# Interface substitutions in a minibinder against a flavodoxin domain

The target is a flavodoxin domain-containing protein from Psychrosphaera.

Target sequence: MIYIYVGTETGTAEYVADELIDVLNEHDLAHQLVENDELPDVNNGDIWLFCTSTHGAGEVPNNLKPIYNMLLSKDSLEGLKHLVIGLGDSSYDTFCHAAKAIHTTLINKGSASVSEPILADAMSDELPEDLIIPQFNALISDLS

Starting minibinder: GLEEELAVAEKELAALMKEERALRAEHKAKGGNNPELKAKIKEVMAKEWEVQFRINQLKLRIAQ

In silico complex, binder last:
Amino acid sequence: MIYIYVGTETGTAEYVADELIDVLNEHDLAHQLVENDELPDVNNGDIWLFCTSTHGAGEVPNNLKPIYNMLLSKDSLEGLKHLVIGLGDSSYDTFCHAAKAIHTTLINKGSASVSEPILADAMSDELPEDLIIPQFNALISDLS
Amino acid sequence: GLEEELAVAEKELAALMKEERALRAEHKAKGGNNPELKAKIKEVMAKEWEVQFRINQLKLRIAQ
């Protein structure tokens, strides 16, 4: 099961997550968009997929802060796999800090990352989904 | 006051987000490589960031 968490202030990360879900559906991969403040029990083969923006001071978006705090309180996430997708702006010192913080926390708790975080930079001339979706497609065999 | 300003800014953000979604849908329907639509989407996203920054500042002032 792939559990999807979205952190957004302006809705762009939500749009990117909708595109990720379309890719998962195209490949018949079981997934759940988690819209409440809950972490599922860790089962072997589960993947937690985080898609989050970073704005302003580099904090995790408000709608994702309860989940991030729960991650910090976990003793162990061994057996979990995860993938982090981050949206940020490299003109700020806080570029993708939310995504990096989530990734680092998950690694420190024993979760195995599917790949390095996929990061999209608002300074690019490309839309974030045009940067992210091809990389996500390349990882599909690792999400099953 | 500050609470009324916050409510106005939040409505502005919601309208920009709706515009972004509509532009993205049009861009995808036209093949996903329309430079004019891409530029409009980037412009709307920049406005969203500015409005969100103002919202954050208003929330800090209200909470003090």

All structures and binding effects described here are computed predictions, not measurements.

## Contacts with the target's T10, Y15 and H55

The first mutant carries E48R in helix 2 of the binder, replacing a glutamate that rests against target T10. Relative to the starting design, the predicted effect is negative. The mutant cannot be placed reliably on the target, so its contacts are unknown. Arginine may be too long for the space beside this target loop.

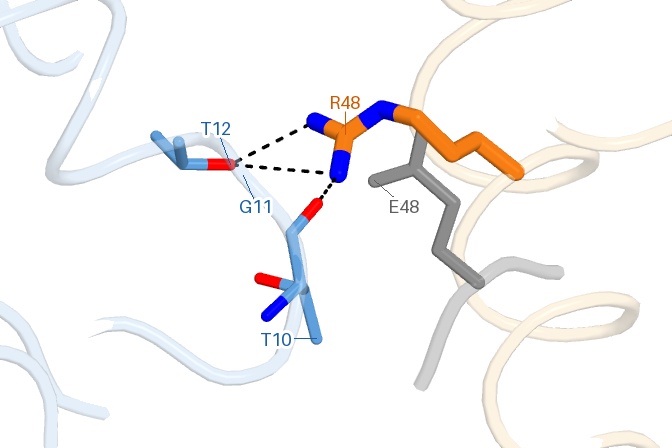
E48R near target T10, G11 and T12, with the old side chain in gray, the new one in orange and target residues in blue. Throughout, dashed lines are the polar contacts of just the one model drawn; the discussion ignores those that don't recur across predictions.

E48N puts a shorter, uncharged amide at the same position against target T10. This time the predicted effect is neutral, and the starting design remains the running best. N48 still meets T10. Elsewhere the binder gains contacts with target G56, G88 and the E126 backbone, while its R21 leaves target Y15. The negative charge at position 48 appears dispensable.

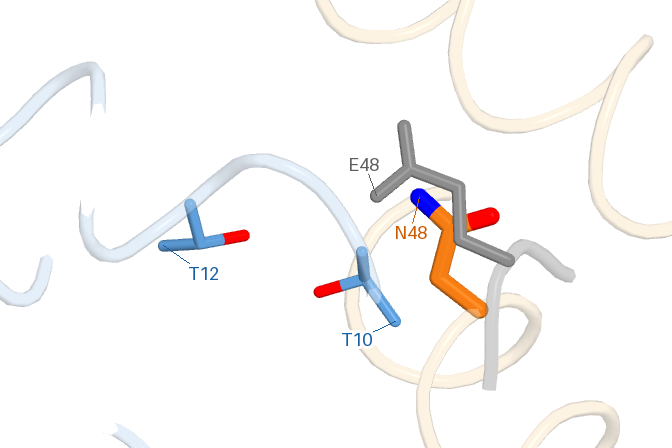
E48N beside target T10 and T12.

The next mutant combines R24L in helix 1 with K38R in helix 2. Binder R24 lies against target Y15 and forms a salt bridge with E129, while binder K38 pairs with target E126 and touches L127. Predicted binding is essentially unchanged, and neither substitution is kept. The new residues retain the packing but lose the salt bridges. Added contacts, from binder H27 to target L127 and from binder K42 to the target E126 backbone, may compensate.

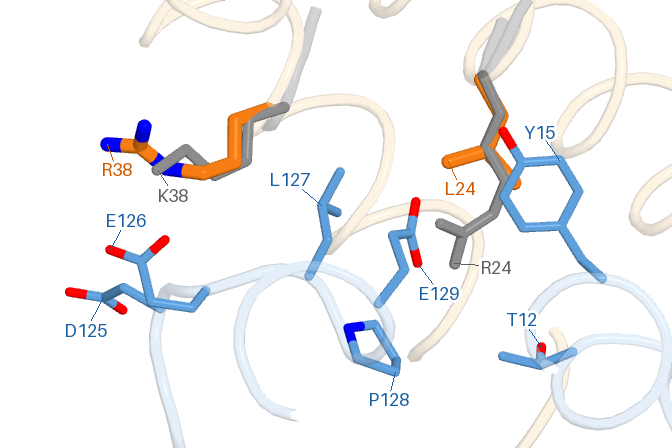
R24L and K38R with target Y15, E126, L127 and E129.

W49F reduces the size of a helix 2 aromatic residue that lies against target H55 and Y92. The predicted effect is neutral, leaving the running best as it is. F49 reaches H55 but no longer Y92, which suggests that the tryptophan's contact with Y92 contributes little.

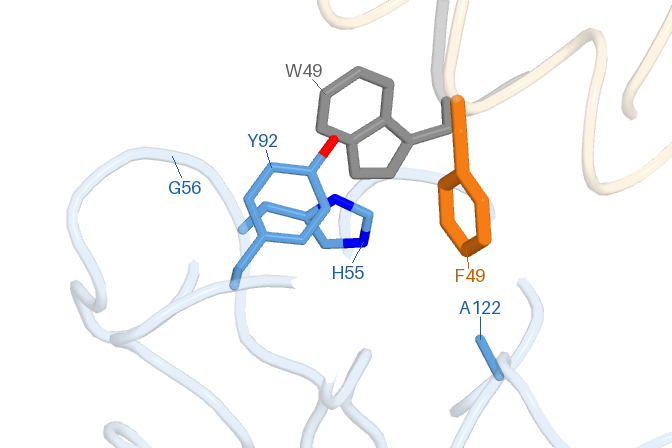
W49F near target H55, G56, Y92 and A122.

R24M replaces the binder arginine that engages target Y15 and E129 with a flexible, uncharged side chain. The substitution has a negative predicted effect and is dropped. No dependable bound arrangement emerges. Loss of the salt bridge may contribute, although leucine is tolerated here alongside K38R, so charge is probably only part of the explanation.

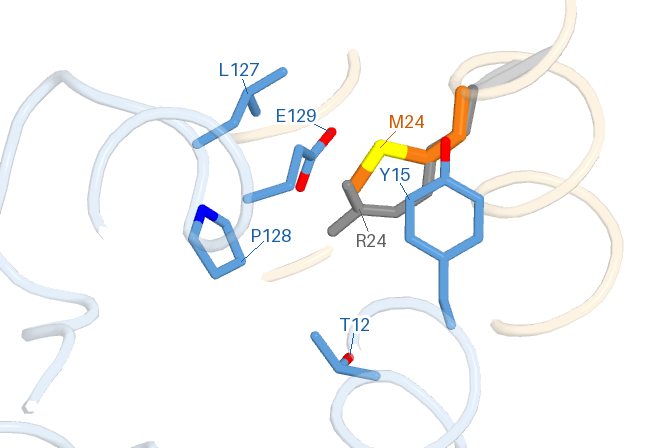
R24M among target Y15, L127, P128 and E129.

R24E and E48M together alter the binder's contacts with target Y15 and E129 and with target T10, respectively. Their predicted effect is negative, and the starting design stays in place. The position of the binder on the target is uncertain. A glutamate at position 24 could be repelled by target E129, but its influence cannot be separated from that of the methionine.

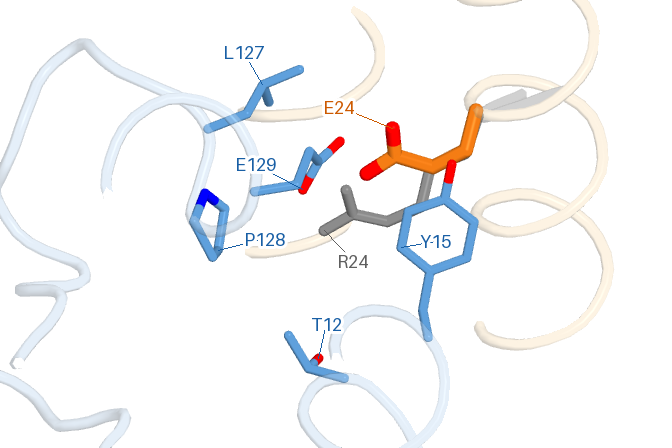
The R24E substitution near target Y15, P128 and E129.

Another mutant pairs R24K, at the contact with target Y15 and E129, with W49E, which removes the indole ring from target H55 and Y92. The predicted effect is strongly positive, and both substitutions enter the running best. K24 preserves the Y15 contact and the E129 salt bridge, and also packs against E129. E49 only grazes target T10 and H55. Salt bridges from binder R21 to target E14 and from binder K28 to target D22 disappear. Lysine may fit more closely beside E129, but the contacts do not readily explain so large a gain, and neither substitution can be credited alone.

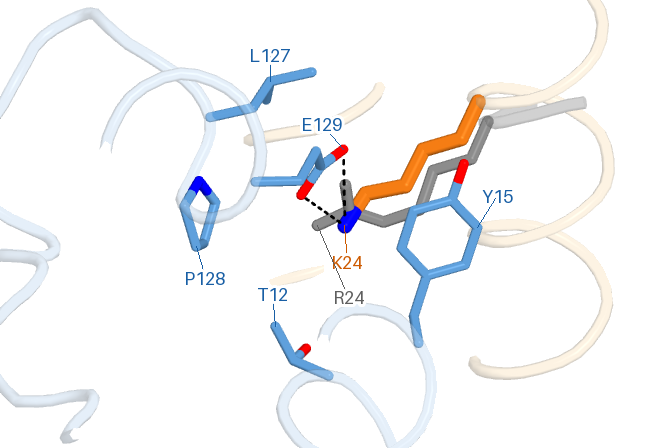
The R24K substitution with target Y15, P128 and E129.

## Helix 2 and the target's loops

On this new background, K28N removes the helix 1 lysine that pairs with target E19, and E48Y places an aromatic ring where glutamate meets target T10. A strongly negative predicted effect follows, and the pair is discarded. The model gives no trustworthy complex. Loss of the charge pair and crowding near T10 are both plausible causes.

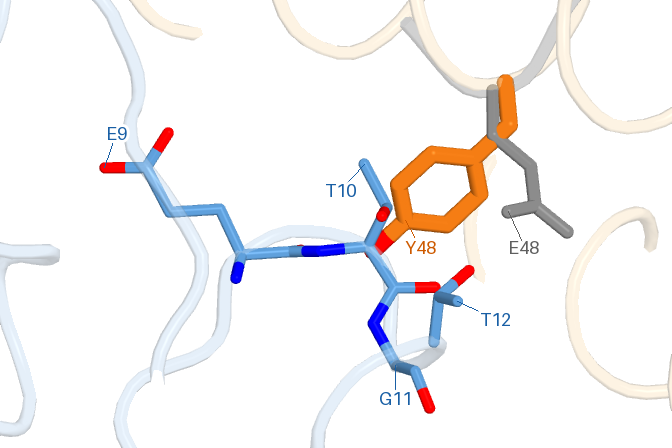
E48Y, laid onto the earlier design's pose, near target E9, T10, G11 and T12.

N56D introduces a negative charge farther along helix 2, where the asparagine only brushes target E9. Its predicted effect is positive, so D56 is carried forward. The aspartate makes just a marginal contact with target H55. A carboxylate could interact favorably with histidine, but so slight a contact does not establish the cause.

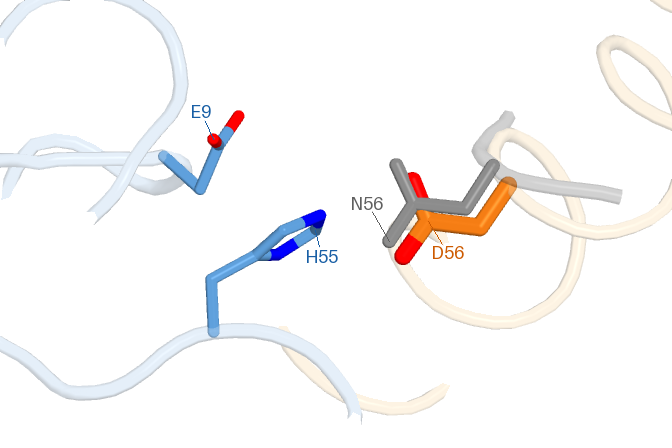
N56D with target E9 and H55.

I41Y changes a helix 2 isoleucine that sits against target L127. The predicted effect is large and negative, and I41 is retained. No reliable binding geometry is found for the mutant. A compact aliphatic side chain probably suits the target leucine better than a larger ring bearing a polar hydroxyl.

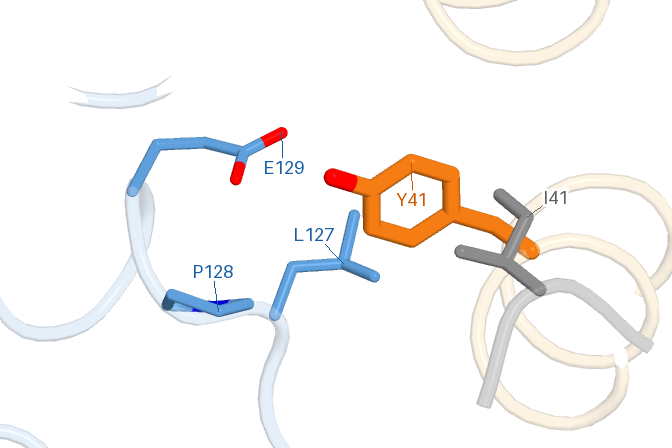
I41Y beside target L127, P128 and E129.

N33T, in the loop joining the binder's helices, comes together with D56E. N33 has no persistent target contact, and D56 lightly touches target H55. The pair has a positive predicted effect and joins the running best. Neither new residue contacts the target steadily, and binder K42 loses its packing against target D125. The contacts leave the gain unexplained. Glutamate generally favors helices more than aspartate does, but either substitution could be responsible.

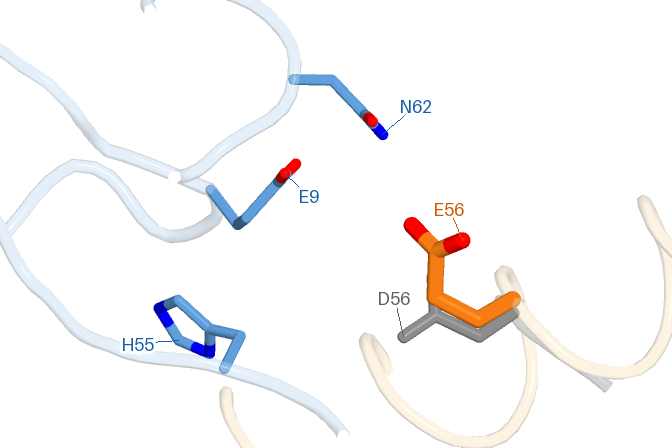
The D56E substitution with target E9, H55 and N62.

## The target's E9 to E19 segment and its neighbors

R21I and K24S remove neighboring positive charges from helix 1. Both original residues lie against target Y15, with R21 also bridging to target D18 and K24 to target E129. Here the predicted effect is strongly negative, and neither change is adopted. The mutant lacks a well-defined placement. Shorter, uncharged side chains cannot form these salt bridges and probably cover less of the tyrosine, although the share of each substitution is unknown.

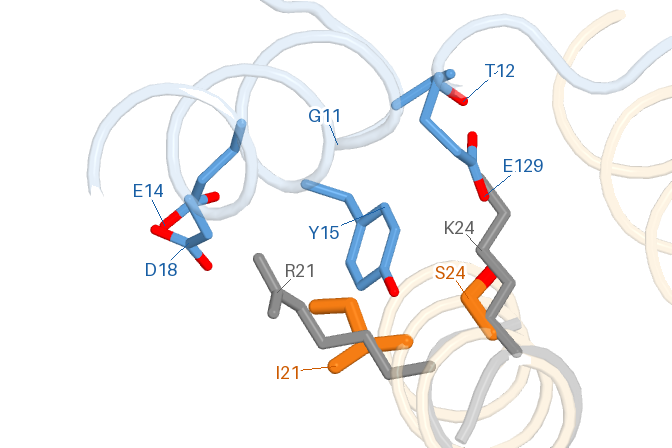
R21I and K24S near target E14, Y15, D18 and E129.

Q52F exchanges a helix 2 glutamine, which lies against target E9 and T10, for an aromatic residue. The predicted effect is positive, making this mutant the running best. F52 keeps those contacts and extends to target H55. Elsewhere, binder E20 gains packing against target T12, and binder K42 gains target D125 while losing L127 and the E126 backbone. Binder E49 loses a hydrogen bond to target T10. The broad ring plausibly helps by spanning the target's E9 and H55 loops.

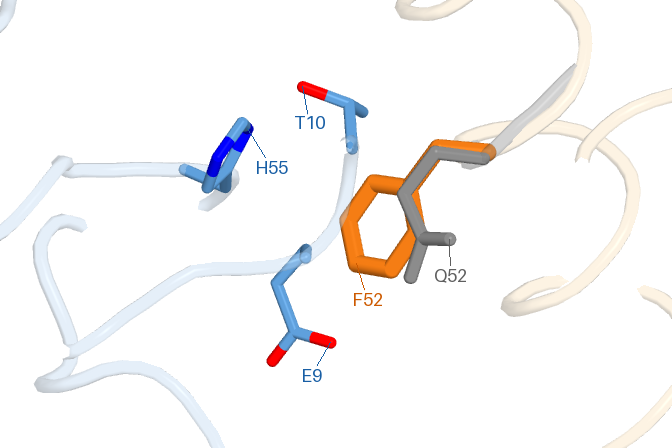
Q52F with target E9, T10 and H55.

F52S then puts a small polar residue in place of the ring touching target E9, T10 and H55. Because the predicted effect is negative, F52 stays. Serine scarcely reaches E9 and T10, and the hydrogen bond from binder E49 to target H55 is also lost. This supports the inference that position 52 benefits from enough bulk to reach both loops.

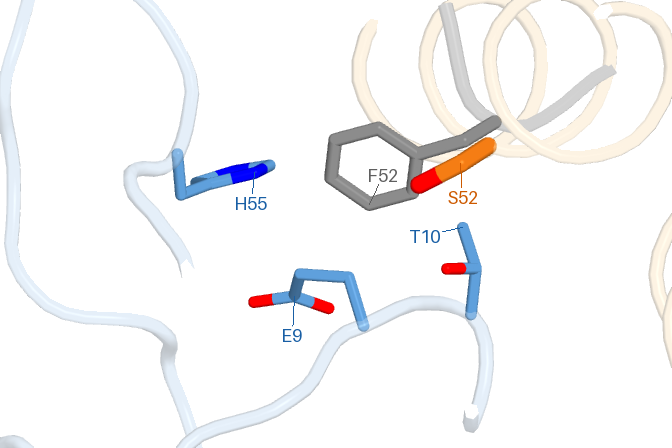
F52S beside target E9, T10 and H55.

L13K alters a helix 1 leucine that makes only glancing contact with target E9 and T10. The predicted effect is neutral, and the running best keeps leucine. K13 donates a hydrogen bond to the target E9 backbone, but binder F52 loses its packing against target T10. The gain and the loss may offset each other.

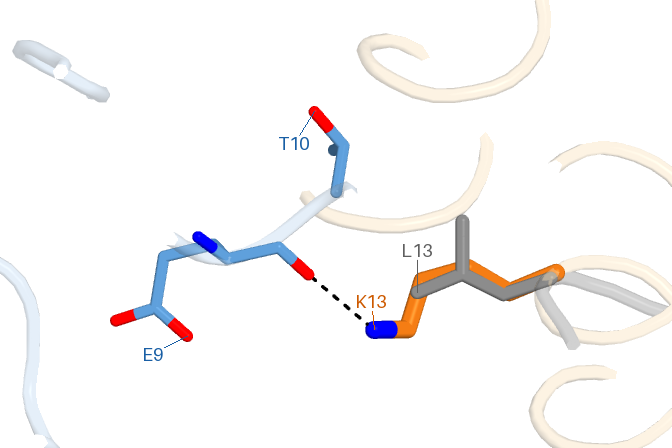
L13K near target E9 and T10.

E20D shortens the helix 1 glutamate that packs against and hydrogen-bonds to target T12, while F52Q restores glutamine in place of the ring on target E9, T10 and H55. Together they have a strongly negative predicted effect and are not kept. D20 hardly reaches T12, and Q52 holds E9 and T10 without H55. Binder R21 regains its salt bridge to target E14, and binder E49 its hydrogen bond to target T10. The earlier Q52F comparison suggests that the reversion accounts for some of the loss, and the shorter reach of aspartate may add to it.

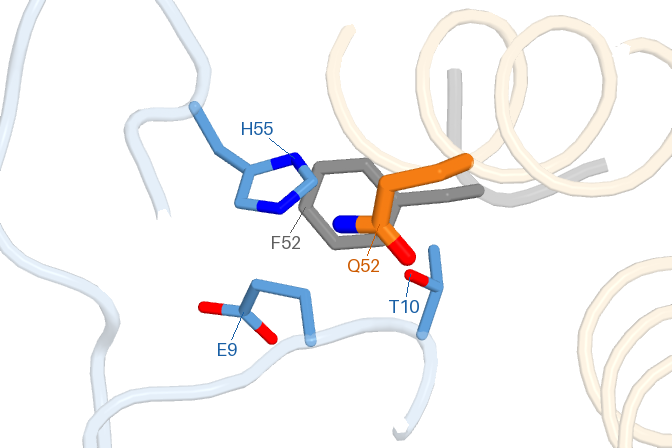
The F52Q substitution with target E9, T10 and H55.

## The target's Y15 and its S124 to E129 segment

K24L and K42S replace a lysine in each binder helix. K24 engages target Y15 and E129, whereas K42 hydrogen-bonds to the target S124 backbone and rests against D125. The predicted effect is strongly negative, so both lysines remain. The modeled complex is too uncertain for contacts to be assigned. Leucine at position 24 is tolerated in the earlier mutant with K38R, which raises the possibility that losing K42 matters, but the backgrounds differ and neither substitution is isolated.

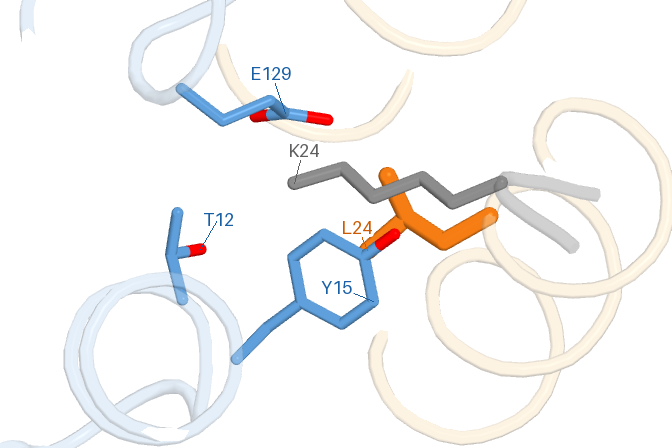
The K24L substitution near target T12, Y15 and E129.

K24G, made alone, removes the side chain that lies against target Y15 and pairs with E129. It produces a large negative predicted effect and is set aside. G24 offers only a backbone hydrogen bond to Y15. Binder H27 gains target L127 and binder K28 adds contacts with target E19 and D22, while binder K42 loses target D125. These gains apparently cannot replace the lysine's packing and charge, and glycine may also destabilize helix 1.

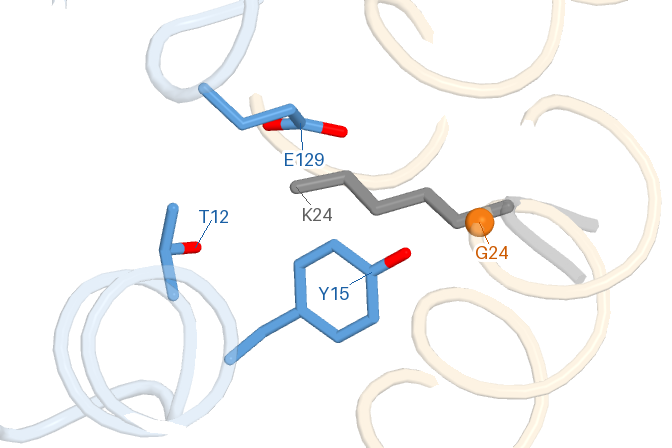
K24G with target T12, Y15 and E129.

## The interface as a whole

The best design overall carries R24K, N33T, W49E, Q52F and N56E, the last reached by way of aspartate. Its predicted binding is far better than that of the starting design, and its interface is modeled with confidence.

Final minibinder: GLEEELAVAEKELAALMKEERALKAEHKAKGGTNPELKAKIKEVMAKEEEVFFRIEQLKLRIAQ

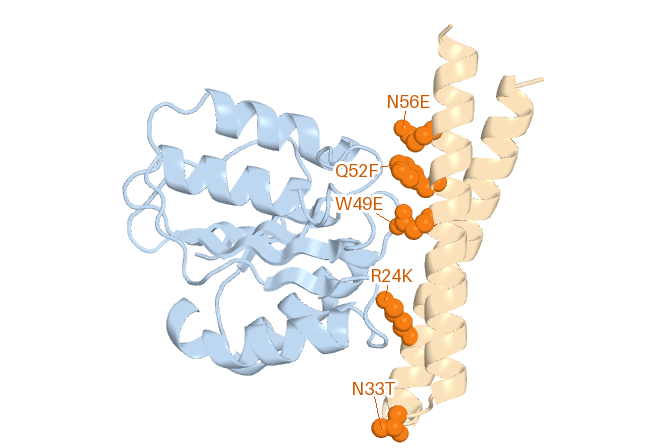
The whole final complex, with the target in pale blue, the binder in pale orange and side chains that differ from the start as orange spheres.

On binder helix 1, the predictions favor long, positively charged side chains facing the target's acidic residues. Binder R21, K24 and K28 pair with target D18, E129 and E19, respectively, and R21 and K24 also cover target Y15. The evidence is most direct for position 24, since positions 21 and 28 change only in paired substitutions. Nearby, binder M17 rests on target T10, and a glutamate at position 20 reaches target T12 better than an aspartate does.

On helix 2, the predictions favor isoleucine at position 41 against target L127 and phenylalanine at position 52 across target E9, T10 and H55. Binder K38, K42 and M45 line the target's S124 to P128 stretch. Position 48 accepts glutamate or asparagine beside target T10, and position 49 need not be aromatic, as its glutamate hydrogen-bonds to target H55 in the final model. An acidic residue is favored at position 56 despite little direct contact.

The predictions argue against glycine or methionine at binder position 24, tyrosine at 41, arginine at 48 and serine at 52. They also advise caution in removing the positive charges of helix 1, although extra positive charge at positions 13 or 48 brings no predicted benefit.